A nanobody against a Kyrpidia serine protease

The target is a serine protease from Kyrpidia, or possibly one domain of it. Its site is a mostly helical surface that mixes hydrophobic and polar side chains, bordered by a proline-rich loop. Every structure and change in binding described here is computed, and none has been measured.

Target sequence: MRCWADIRGDIVVFTLEETSSGQVQPRPPVSPEVSRAMPGRSGVLIHAVGGVGLNQIGGCIDVLNIHAYVKQIDVPRLAYVATDVRQLTAFMRVAKAWGLHGRASYFNHMADALEHLGGSSVRAVMTA

Starting nanobody: QVQLQESGGGLEQAGDSLRLSCAASGLTDSDTVDGWFRQAPGKEREFVAYISRRDGSTYYTNSVKGRFTISRDNAKNTVYLQMNSLKPEDTAVYYCARWNPFEYLLYGYESIYWGQGTQVTVSS

A model of the two together, with the target as the first chain:
Amino acid sequence: MRCWADIRGDIVVFTLEETSSGQVQPRPPVSPEVSRAMPGRSGVLIHAVGGVGLNQIGGCIDVLNIHAYVKQIDVPRLAYVATDVRQLTAFMRVAKAWGLHGRASYFNHMADALEHLGGSSVRAVMTA
Amino acid sequence: QVQLQESGGGLEQAGDSLRLSCAASGLTDSDTVDGWFRQAPGKEREFVAYISRRDGSTYYTNSVKGRFTISRDNAKNTVYLQMNSLKPEDTAVYYCARWNPFEYLLYGYESIYWGQGTQVTVSS
């Protein structure tokens, strides 16, 4: 498993990628430059690529630490992206377990998730 | 330097209860998370539970939710894992762990302080 983060506008984007058979040493998920830019962001996007396993989504340390981070900073919006519906279902279970389901949304495509989170600017979709 | 030592492992029968303890020494701050991981023979180390110092919130992997409880005694700098309704599938070496989520994001697994592990064996 490999994890890294990028900043996209006001959104922190975490990417999870399955690597071959576990022979690769762990890399730091976040560069020092990105780490300094993370405070004050209003949304988080979590993207699973490369056939990330359902058990890894449910229990791997990267998923744990990302969700601890999300819970700690109390961001208003969270989005998950994966092409496999089973991966999205696993993320939904994790979000429920963390009490984050009420602010979470689930997408098959990155562009839809970024639009939902307002990656370029705040977009009013509905009024009270 | 942070040092962690587990205790309380042993041989139990299915349905029994067991309490693990993790005595910690070294610096502790409000940004750290304490947790338990386990590793069954031939399997990857997997997360079990954590407790946050910031707000006392807890999180459990699905296979133990409702059966295991993590707690902390701040005065003793000790973290506990109460394991009820034990199953043979819970057989593993249990590791306590301490980390800062931001340091983990920068440095990965090398930023986690691990205990040496304690064996839990559950027979049917």
């Amino acid at each position: 498993m490999r994890c890294w983060a990028d900043i996209r506008g006001d959104i922190v984007v975490f990417t999870l990628e399955e690597t071959s058979s576990g022979q690769v040493q762990p890399r730091p998920p976040v560069s020092p430059e990105v780490s300094r830019a993370m405070p004050g962001r209003s949304g988080v996007l979590i993207h699973a690529v490369g056939g990330v396993g359902l058990n890894q989504i449910g229990g791997c340390i990267d998923v744990l630490n990302i969700h601890a981070y999300v819970k700690q900073i109390d961001v208003p919006r969270l989005a998950y992206v994966a092409t496999d519906v089973r991966q999205l279902t696993a993320f939904m279970r994790v979000a429920k377990a963390w009490g984050l389901h009420g602010r979470a949304s689930y997408f098959n495509h990155m562009a839809d998730a970024l639009e939902h989170l307002g990656g370029s600017s705040v977009r009013a979709v509905m009024t009270a | 330097q942070v040092q962690l030592q587990e205790s309380g492992g042993g041989l139990e029968q299915a349905g029994d209860s067991l309490r693990l303890s993790c005595a910690a020494s070294g610096l502790t701050d409000s940004d750290t998370v304490d947790g338990w991981f386990r590793q069954a023979p031939g399997k990857e180390r997997e997360f079990v539970a954590y407790i946050s110092r910031r707000d006392g919130s807890t999180y459990y992997t699905n296979s133990v939710k409702g059966r295991f409880t993590i707690s902390r005694d701040n005065a003793k700098n000790t973290v506990y894992l109460q394991m009820n309704s034990l199953k043979p599938e819970d057989t593993a070496v249990y590791y306590c762990a301490r980390w800062n989520p931001f340091e983990y994001l920068l440095y990965g697994y090398e930023s986690i302080y691990w205990g040496q592990g304690t064996q839990v064996t559950v027979s049917s």

Residues are numbered sequentially along each chain, not by an antibody scheme. In the starting model, the binder's framework residues Phe37 and Phe47 rest on target Ile61 and Leu64, while its CDR2 reaches target Ala97 and Trp98. CDR3 covers the helical stretch from target Ile61 to Tyr69, and binder Leu105 makes a backbone-to-backbone hydrogen bond with Val30 in the target loop.

The first mutant, Y104L+Y109I, is predicted to bind far more weakly than the start. Both CDR3 tyrosines lay against target Ile61, with Tyr104 also touching Asn65 and hydrogen-bonding to Asp62, and Tyr109 reaching Pro26. Aliphatic side chains cannot supply that bond, but the mutant has no reliable placement to show which substitution matters.

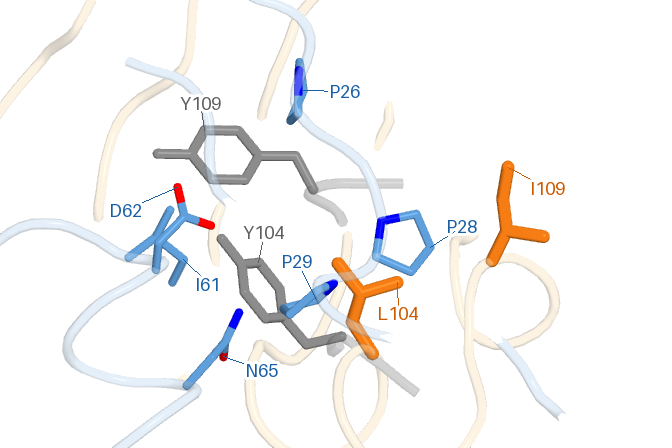
Y104L+Y109I near target Pro26, Ile61, Asp62 and Asn65, with old side chains gray, new ones orange and target residues blue. The close-ups each come from a single predicted structure, whose polar contacts are dashed; a bond that most other predictions lack is treated as absent in the text.

G108L brings a large predicted loss. This CDR3 glycine only grazed target Pro28, and with leucine the complex cannot be modelled with confidence. The loop may need glycine's backbone freedom, or simply lack room for a side chain.

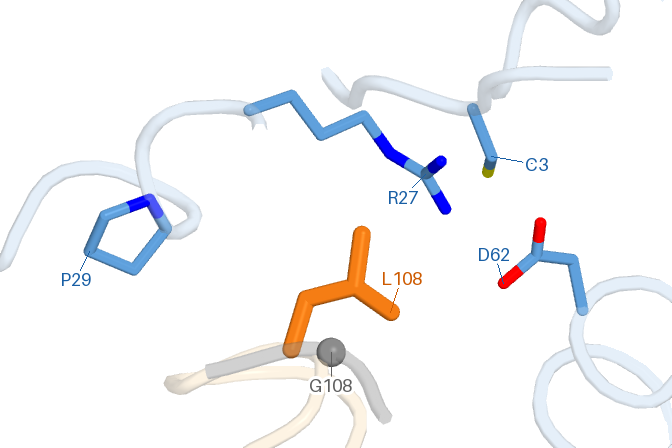
G108L beside target Arg27, Pro29 and Asp62.

D31L+W99L also ranks far lower. Binder Asp31, in CDR1, hardly reached target Gln72, whereas Trp99 in CDR3 hydrogen-bonded to target Asn65. Leucine cannot make that bond, a plausible cause, though the substitutions come together and the new pose is uncertain.

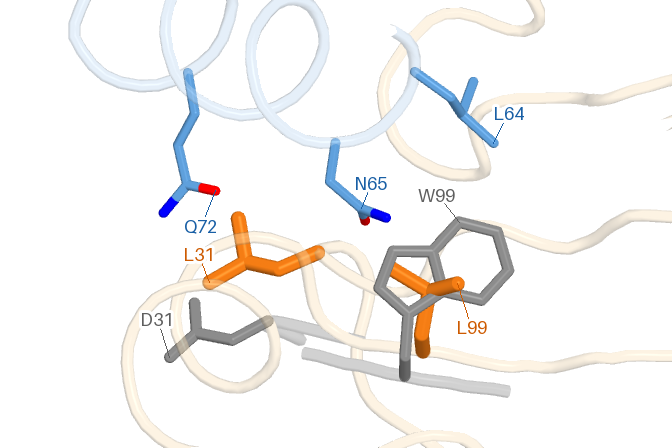
D31L+W99L with target Leu64, Asn65 and Gln72.

Y104E+Y109L is predicted to bind more weakly. It removes both binder rings from target Ile61 and puts an acid where Tyr104 bonded to the acidic target Asp62. Repulsion is conceivable, but no dependable model emerges to check it.

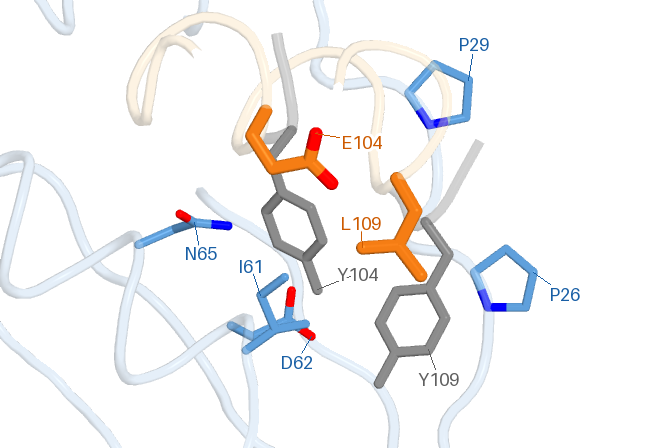
Y104E+Y109L near target Pro26, Ile61, Asp62 and Asn65.

With L106N the result is a predicted loss. The CDR3 leucine brushed target Pro28, Val30 and Ser35, and the asparagine hydrogen-bonds to Ser35. An exposed bond competes with water, so it may not repay the loss of even light hydrophobic contact.

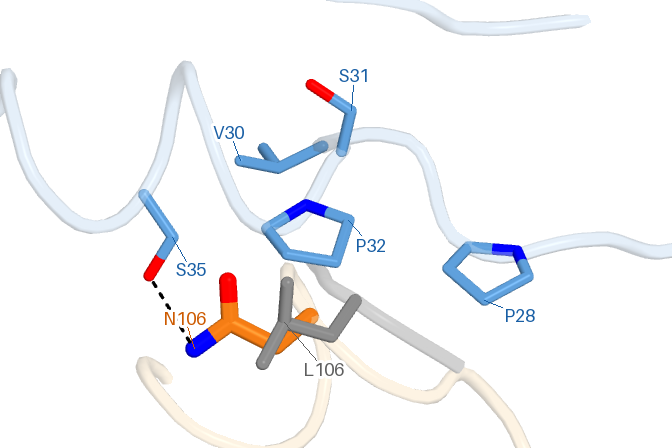
L106N among target Pro28, Val30 and Ser35.

Y59F+G108E ranks lower than the start. Binder Tyr59, in CDR2, sat against target Ala97 and loses only its hydroxyl, while Gly108 gains a charged side chain near target Pro28. The binding mode is unresolved, although losing the glycine is again a suspect.

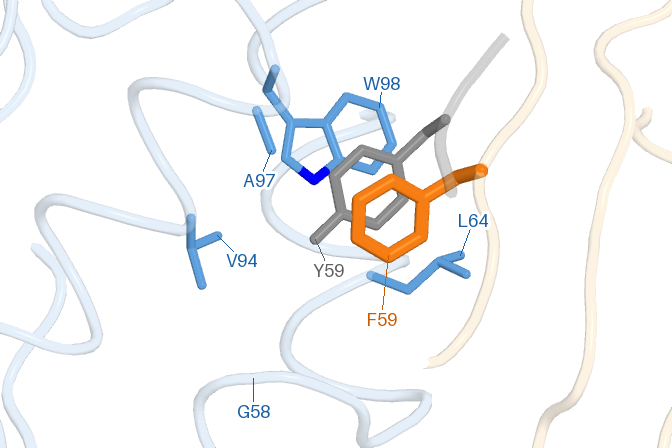
Y59F near target Leu64, Ala97 and Trp98.

Y104F+G108E gives a large predicted loss and no convincing pose. Phenylalanine keeps the binder's ring but lacks the hydroxyl suited to bonding with target Asp62. Since the glycine goes too, this does not isolate the hydroxyl's worth.

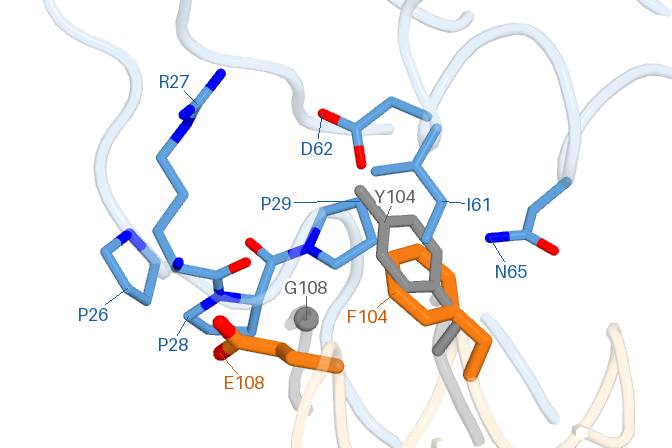
Y104F+G108E beside target Pro28, Ile61, Asp62 and Asn65.

W99F+I112L is predicted to bind far more weakly. Binder Ile112, late in CDR3, only skimmed target Ile61, and phenylalanine lacks the indole NH that Trp99 can offer target Asn65. The mutant cannot be placed reliably, but the result fits a need for that donor.

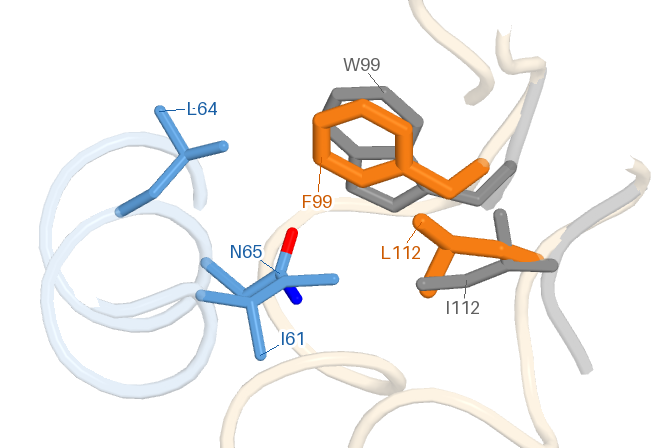
W99F+I112L laid onto the earlier design's pose, with target Ile61, Leu64 and Asn65.

Y104R alone ranks far lower. Arginine might in principle pair with target Asp62, yet no trustworthy complex replaces the one in which binder Tyr104 met Ile61, Asp62 and Asn65. A complementary charge is apparently not enough here.

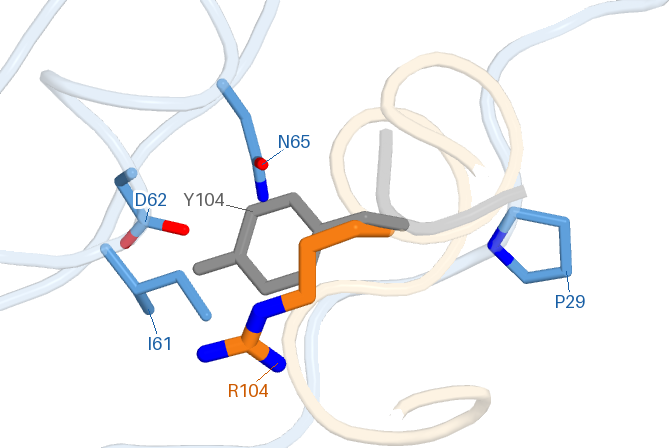
Y104R facing target Ile61, Asp62 and Asn65.

Y59V+Y104S is predicted to bind more tightly and becomes the best design so far. Binder Val59 keeps the contact with target Ala97 and adds Trp98, while Ser104 gives up the tyrosine's contacts for a hydrogen bond to target Asn65. The nanobody shifts, so that its Phe37 gains target Leu64 and its Tyr50 trades Leu64 for Ala68. Smaller side chains may let it settle differently, though neither substitution can be credited alone.

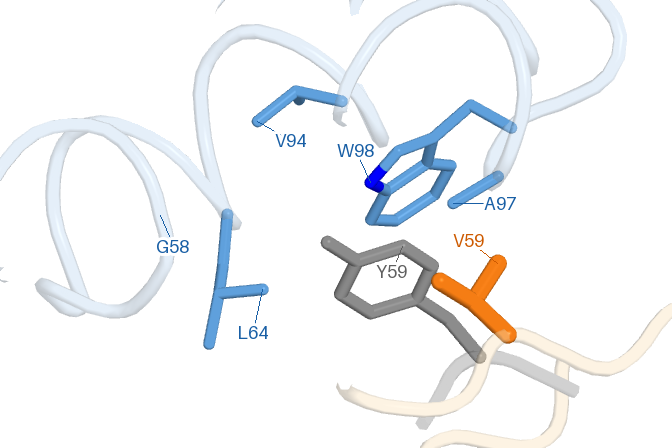
Y59V near target Leu64, Ala97 and Trp98.

Adding R53L+R54S to that design yields a predicted gain, and both are carried forward. In CDR2, Arg54 lay against target Gln72 and Arg53 had no persistent partner. Neither replacement keeps steady contact with the target, so the contacts do not explain the gain.

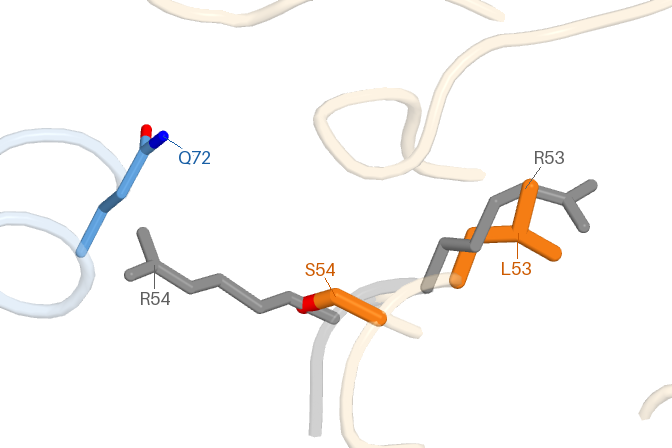
R53L+R54S with target Gln72.

P101S ranks lower than the best design so far. The CDR3 proline sat against target Asn65 and Ala68, which serine only grazes. Although binder Trp99 gains target Ile61, Leu105 loses target Pro29, and Tyr109 loses both Ile61 and a hydrogen bond to Asp62. These wider changes suggest that proline braces the loop.

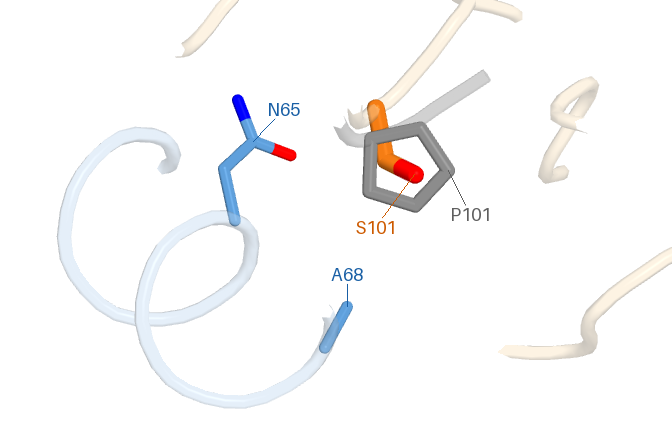
P101S beside target Asn65 and Ala68.

I112V is predicted to bind more tightly and is kept. Binder Ile112 had come to rest on target Ile61, which the shorter valine scarcely reaches. However, binder Trp99 now meets Ile61, Phe102 meets target Ala68, and framework Arg45 forms a backbone hydrogen bond with target Asn55. Removing a methyl group may let the rest of the surface seat better.

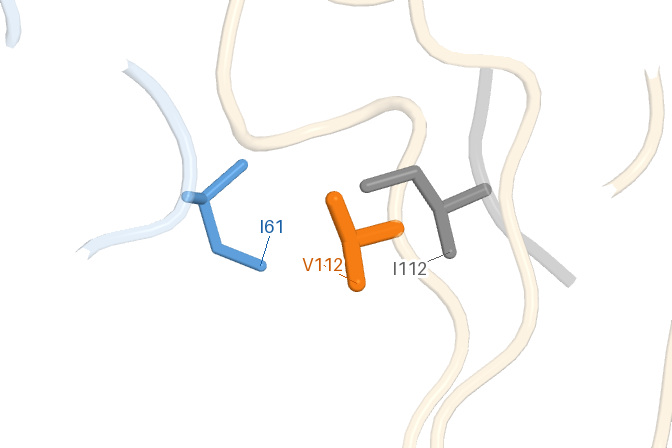
I112V next to target Ile61.

P101R+Y107F produces a large predicted loss against the updated design. Binder Tyr107, in CDR3, was only marginally in touch with target Pro28, whereas Pro101 fitted against target Asn65 and Ala68. Losing the proline is the likelier cause given P101S, but no firm pose supports that reading.

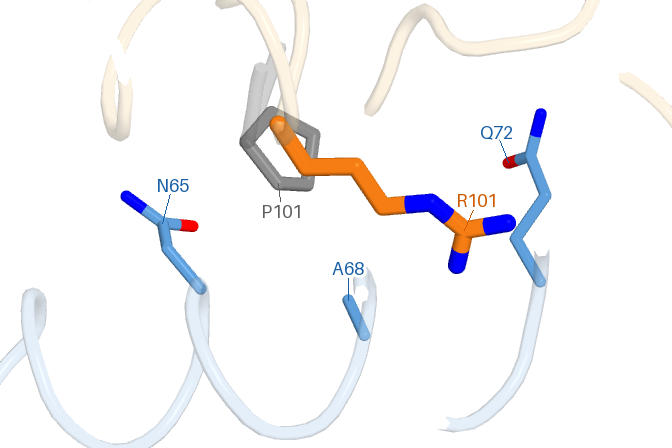
P101R near target Asn65, Ala68 and Gln72.

S104F+Y107K ranks far lower. Binder Phe104 lies on target Ile61 and Asn65 but forfeits serine's hydrogen bond, while Lys107 grazes target Pro28 as tyrosine did. Binder Asp31 and Pro101 gain target Gln72 and Tyr50 gains Ala68, but Arg45, Phe47 and Trp99 lose target Asn55, Gly59 and Ile61, respectively. The pair may tip the framework away from the site.

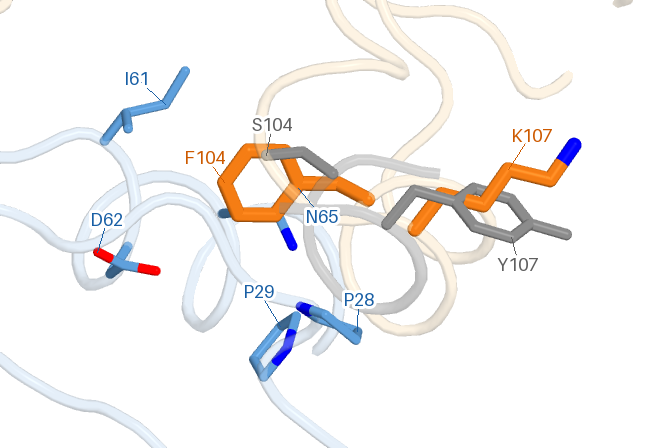
S104F+Y107K with target Pro28, Ile61, Asp62 and Asn65.

The best design overall carries R53L+R54S+Y59V+Y104S+I112V. It ranks far higher than the start, and its interface is modelled with confidence.

Final nanobody: QVQLQESGGGLEQAGDSLRLSCAASGLTDSDTVDGWFRQAPGKEREFVAYISLSDGSTVYTNSVKGRFTISRDNAKNTVYLQMNSLKPEDTAVYYCARWNPFESLLYGYESVYWGQGTQVTVSS

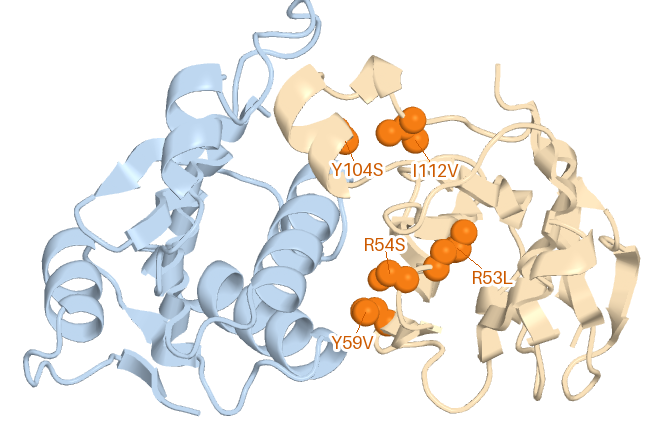
The final complex, with the target pale blue, the binder pale orange and side chains that differ from the start as orange spheres.

The predictions favor a binder that covers target Ile61 and Leu64 with aromatic side chains, shared here among Phe37, Phe47, Trp99, Tyr109 and Trp114. Target Asn65 takes hydrogen bonds from binder Trp99 and Ser104, and target Asp62 takes one from Tyr109. Binder Pro101 and Phe102 suit target Ala68, with the ring extending to Tyr69 and Gln72, while binder Tyr50 and Val59 meet target Trp98. Along the target loop, binder Leu105 supplies packing and the backbone bond to Val30, with a hydrophobic Leu106 beside it.

The models also favor trimming over added bulk, with valine at binder position 112 and the pairing of Val59 with Ser104, as well as replacing the CDR2 arginines together. They disfavor asparagine at 106, arginine at 104 and serine at 101. Trp99 and Gly108 look best left alone, since every mutant that replaces either ranks lower, although only G108L tests one in isolation.